Scientist: The target is an HNH endonuclease: MTDALFEIPDSERVPAAPAEQLTRGQRRQRLVDARIAASTHPLGYLPLHPQAAHGRDGDGLRCGSCRWRVTIRHHDRTYPKCHYPDHLGRHPRDTACESSDVRAWWPACHDHEEDPT

The starting nanobody, numbered sequentially, is: EVQLVESGGGLVQPGGSLRLSCAASGFAFRYFAMSWVRQAPGKGLEWIGRIWVDGGTDYNPSLESLVTISRDNSKNTLYLQMNSLRAEDTATYYCARDLEGDDDGGQLEFDYWGQGTTVTVSS

All structures and binding outcomes here are computed predictions, not measurements.

Is Thr57→Tyr/Glu100→Asn likely to make the binder stickier? Thr57 grazes target Arg73, while Glu100 in CDR3 salt-bridges target Arg69, packs against Arg103 and Ala104, and hydrogen-bonds to Ala104's backbone.

Colleague: No, likely less sticky, so the start remains the running best. No reliable pose emerges. Losing the salt bridge may hurt, though either replacement could be responsible.

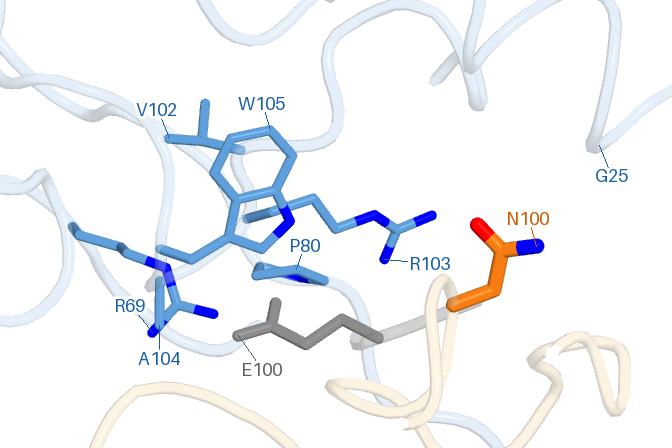
Glu100→Asn, old side chain gray and new orange, with target Arg69, Arg103 and Ala104 in blue. These views use one predicted model apiece and draw its polar contacts as dashes; the description keeps to bonds found in a majority of the models.

Scientist: Would Tyr31→Ser/Val53→Ala compromise the hold? Tyr31 in CDR1 lies against target Arg62, Gly64 and Ser65, hydrogen-bonding to Ser65 and, backbone to backbone, Trp105. Val53 in CDR2 touches target Ala104.

Colleague: Yes, severely, the predictions say. The binder's placement is uncertain, but both smaller side chains plausibly sacrifice packing.

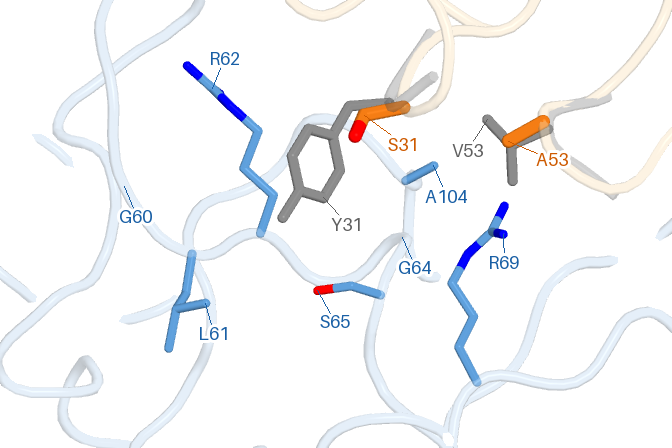
Tyr31→Ser/Val53→Ala with target Arg62, Gly64, Ser65 and Ala104.

Scientist: Rate Gln107→Tyr/Asp111→Gly in CDR3. Gln107 brushes target Leu5, and Asp111 salt-bridges target Arg56.

Colleague: Very harmful to predicted binding, with no dependable pose. Glycine removes the charge pairing and may loosen the loop, though tyrosine could contribute.

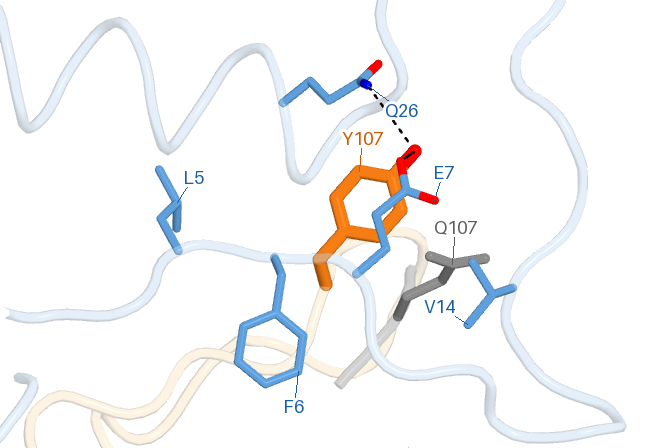
Gln107→Tyr with target Leu5, Phe6 and Gln26.

Scientist: Is Tyr31→Arg alone bad news, replacing the ring against target Arg62, Gly64 and Ser65?

Colleague: Yes, very bad news for modelled binding. No clear pose results. Arginine presumably forfeits aromatic packing while bringing like charge toward target Arg62.

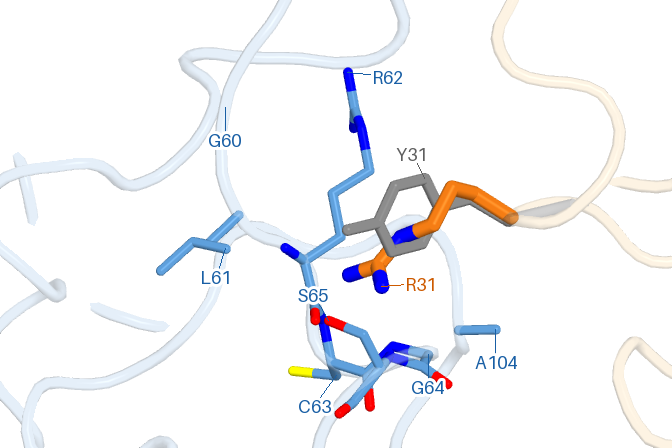
Tyr31→Arg with target Arg62, Gly64 and Ser65.

Scientist: Is Leu99→Glu/Asp104→Glu likely to be stickier? Leu99 nestles against target Arg56 and Trp105, its backbone hydrogen-bonding to Arg103 and Trp105. Asp104 skims target Arg24 and Arg77.

Colleague: No, it is predicted to be far less sticky. The contacts are unresolved, but a charge probably fits poorly where leucine covers the target's tryptophan.

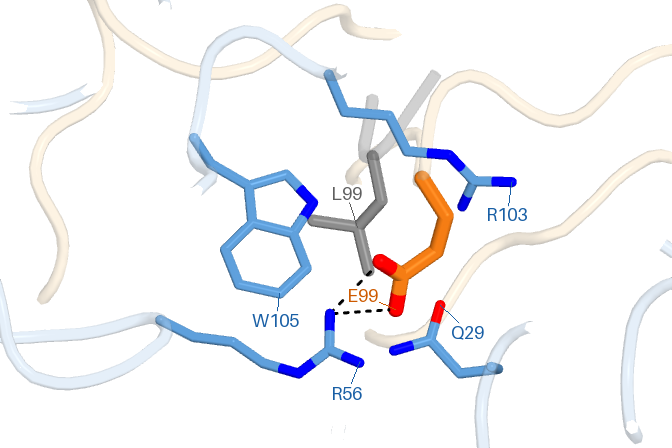
Leu99→Glu with target Arg56, Arg103 and Trp105.

Scientist: Would Val53→Ile/Asp104→Tyr compromise the hold? The valine touches target Ala104, and the aspartate hardly reaches target Arg24 and Arg77.

Colleague: Unlikely; the hold is expected to tighten, making this the running best. Ile53 touches target Gly64 as well as Ala104, and Tyr104 rests against target Arg77. The pose shifts, and binder Trp52 leaves target Pro80. Added packing from either replacement may explain the gain.

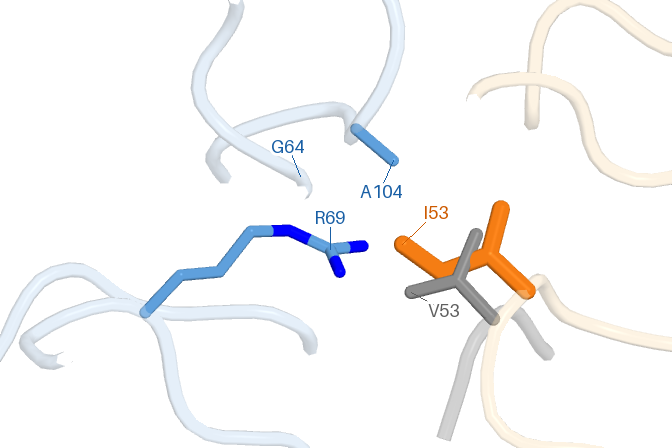
Val53→Ile with target Gly64, Arg69 and Ala104.

Scientist: Rate Tyr104→Trp, exchanging the ring that meets target Arg77.

Colleague: Neutral, by prediction, so tyrosine stays. Tryptophan leaves target Arg77 and only grazes Glu98, suggesting that this packing against arginine is dispensable.

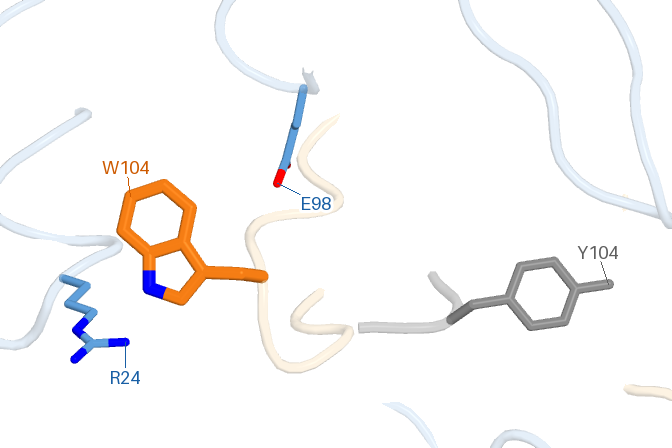
Tyr104→Trp with target Arg24 and Glu98.

Scientist: Is Ile53→Ser/Glu100→Met bad news? Ile53 covers target Gly64 and Ala104, while Glu100 engages target Arg69, Arg103 and Ala104's backbone.

Colleague: Yes, predicted binding falls sharply, without a settled pose. Serine offers less nonpolar surface and methionine cannot form a salt bridge, so both may contribute.

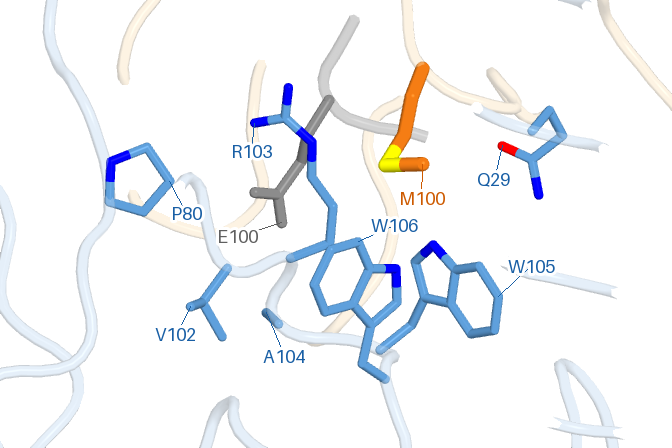
Glu100→Met with target Arg103, Ala104 and Trp105.

Scientist: Is Glu100→Asp alone likely to be stickier? It keeps the charge that pairs with target Arg69.

Colleague: No, far less sticky in the predictions, with no trustworthy pose. Aspartate is one carbon shorter and probably cannot reach both Arg69 and the Ala104 backbone on the target. Charge alone seems insufficient.

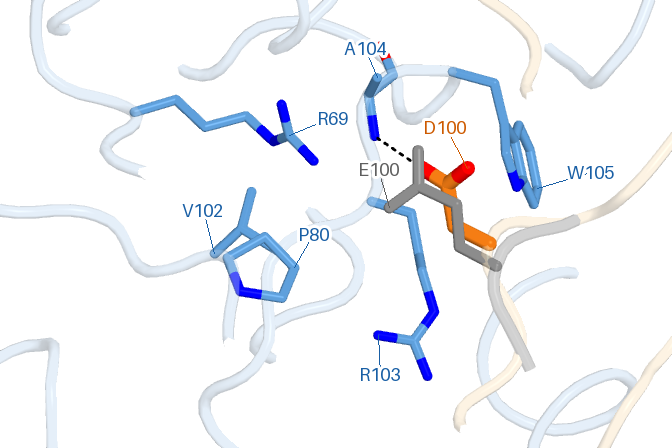
Glu100→Asp with target Arg69, Arg103 and Ala104.

Scientist: Would Ile53→Val/Glu109→Asp compromise the hold? Ile53 contacts target Gly64 and Ala104, and Glu109 salt-bridges target Arg103.

Colleague: Yes, the modelled hold weakens. Asp109 keeps the bridge, but Val53 touches only target Ala104, and the pose shifts, parting binder Leu108 from target Phe6. Reduced packing is a plausible cause.

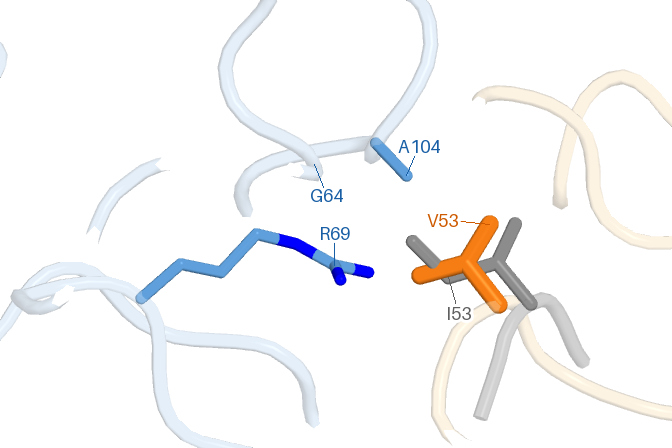
Ile53→Val with target Gly64, Arg69 and Ala104.

Scientist: Rate Phe32→Met/Glu100→Arg. Phe32 in CDR1 sits against target Arg56 and Trp105, and Glu100 pairs with target Arg69.

Colleague: Very harmful, as computed. The placement is unclear, but reversing the charge probably repels target Arg69 and Arg103, and losing the ring may add to the cost.

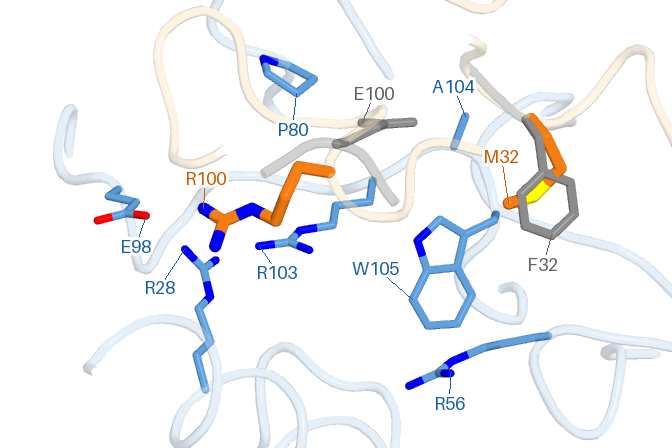
Phe32→Met/Glu100→Arg with target Arg56, Arg103 and Trp105.

Scientist: Is Arg97→Tyr/Leu108→Ile in CDR3 bad news? Arg97 salt-bridges target Asp57, and Leu108 leans on target Phe6.

Colleague: Yes, very bad news for expected binding, and no convincing pose appears. The missing positive charge may matter, as may isoleucine's different branching.

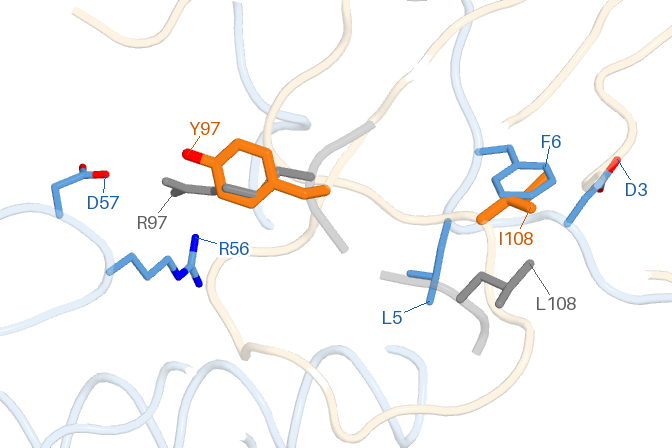
Arg97→Tyr/Leu108→Ile with target Phe6, Arg56 and Asp57.

Scientist: Is Tyr31→Phe/Leu108→Phe likely to be stickier? Tyr31 hydrogen-bonds to target Ser65 and packs along that loop, while Leu108 meets target Phe6.

Colleague: No, it is predicted to be much less sticky. Without a reliable pose, the contacts cannot tell us whether the lost hydroxyl or the added bulk matters.

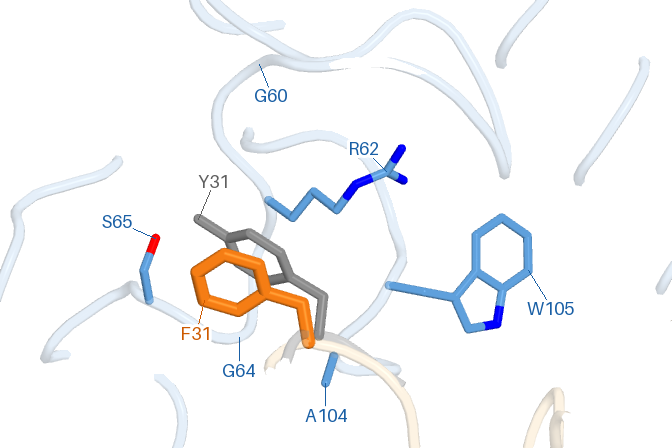
Tyr31→Phe with target Arg62, Ser65 and Trp105.

Scientist: Would Asp103→Trp compromise the hold? This CDR3 aspartate has no lasting target contact.

Colleague: Unlikely; the predicted hold tightens, and this becomes the running best. Tryptophan finds no steady partner either, so the contacts don't explain the gain.

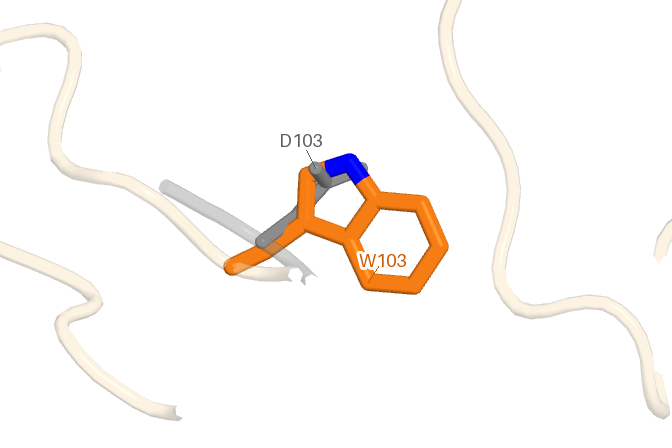
Asp103→Trp, with no target residue near enough to draw.

Scientist: Rate Tyr31→Phe/Glu100→Asp, altering the partners of target Ser65 and Arg69, respectively.

Colleague: Very harmful to predicted binding, leaving the pose undetermined. Glu100→Asp is already costly alone, so this says little about phenylalanine.

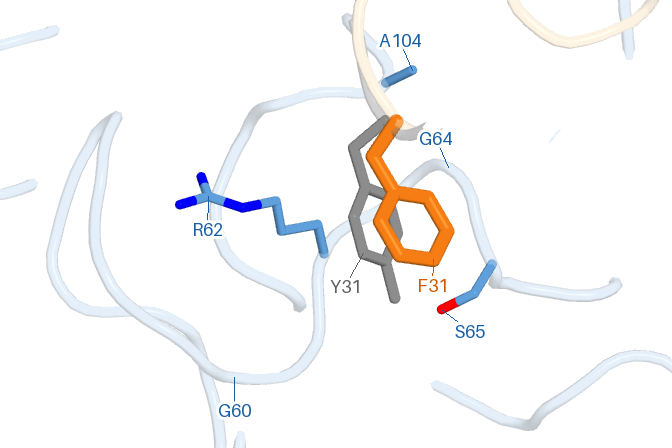
Tyr31→Phe with target Arg62, Gly64 and Ser65.

Scientist: Is Ile53→Tyr/Gly101→Arg bad news? Ile53 fits against target Gly64 and Ala104, while Gly101 just brushes target Arg103.

Colleague: Yes, computed binding drops steeply. Tyr53 keeps both contacts and hydrogen-bonds to target Gly64's backbone, while Arg101 grazes target Gln29 and Asp33. The pose shifts: binder Tyr104 gains target Glu98, but binder Tyr31 loses its hydrogen bonds and Trp52 its packing against target Thr78. Extra bulk may push the binder out of register.

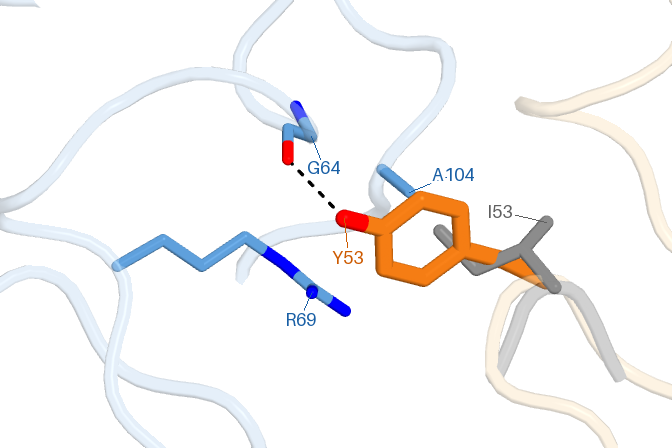
Ile53→Tyr with target Gly64, Arg69 and Ala104.

Scientist: Is Phe32→Ala/Gly56→Ala likely to be stickier? Phe32 contacts target Arg56 and Trp105, and Gly56 in CDR2 has no consistent partner.

Colleague: No, it is expected to be far less sticky. No firm pose emerges, but removing the ring plausibly leaves a gap beside target Trp105.

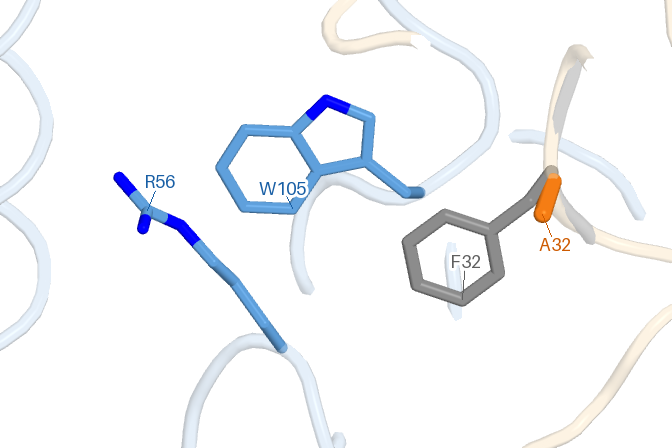
Phe32→Ala with target Arg56 and Trp105.

Scientist: Would Tyr31→Phe/Gly56→Phe compromise the hold? That changes the tyrosine bonded to target Ser65 and the same unengaged glycine.

Colleague: Unlikely; the modelled hold tightens, giving a new running best. Phe31 loses the hydrogen bond to target Ser65 but keeps the packing and the backbone bond to target Trp105. Phe56 lies against target Arg73, and aromatic rings suit arginine's flat, charged end. That contact may outweigh the lost bond, though neither replacement appears alone.

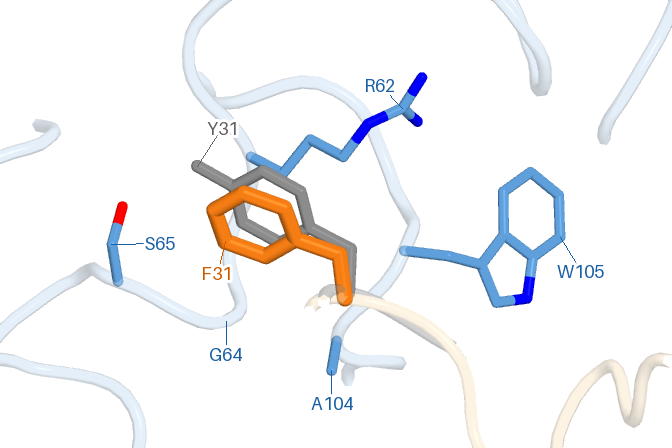
Tyr31→Phe with target Arg62, Gly64, Ser65 and Trp105.

Scientist: Which design is best overall?

Colleague: The one carrying Tyr31→Phe/Val53→Ile/Gly56→Phe/Asp103→Trp/Asp104→Tyr. It is predicted to bind far better than the start, with moderate confidence in its interface: EVQLVESGGGLVQPGGSLRLSCAASGFAFRFFAMSWVRQAPGKGLEWIGRIWIDGFTDYNPSLESLVTISRDNSKNTLYLQMNSLRAEDTATYYCARDLEGDWYGGQLEFDYWGQGTTVTVSS

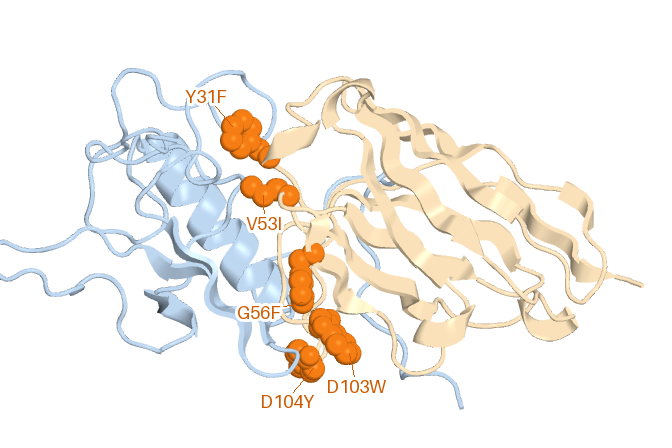
The final complex, target pale blue and binder pale orange, with side chains differing from the start as orange spheres.

Scientist: What does this target want from a binder?

Colleague: The predictions favor nonpolar packing around target Ala104 and Trp105 and the loop bearing Gly64. The binder supplies it through aromatic rings at 31 and 32, isoleucine at 53 and leucine at 99.

They also favor matched charges. Binder Glu100 is the clearest case, apparently needing its full length to reach target Arg69. Binder Asp102, Glu109 and Asp111 pair with target Arg77, Arg103 and Arg56, respectively, and binder Arg97 pairs with target Asp57. Aromatics at the previously little-engaged binder positions 56, 103 and 104 accompany gains, although only Trp103 shows its benefit in isolation.

The clearest things to avoid are arginine at 31 and aspartate at 100. Paired replacements also caution, less directly, against removing the ring at 32, charging 99, making 53 much smaller or larger, and giving up the salt bridges at 97 and 111.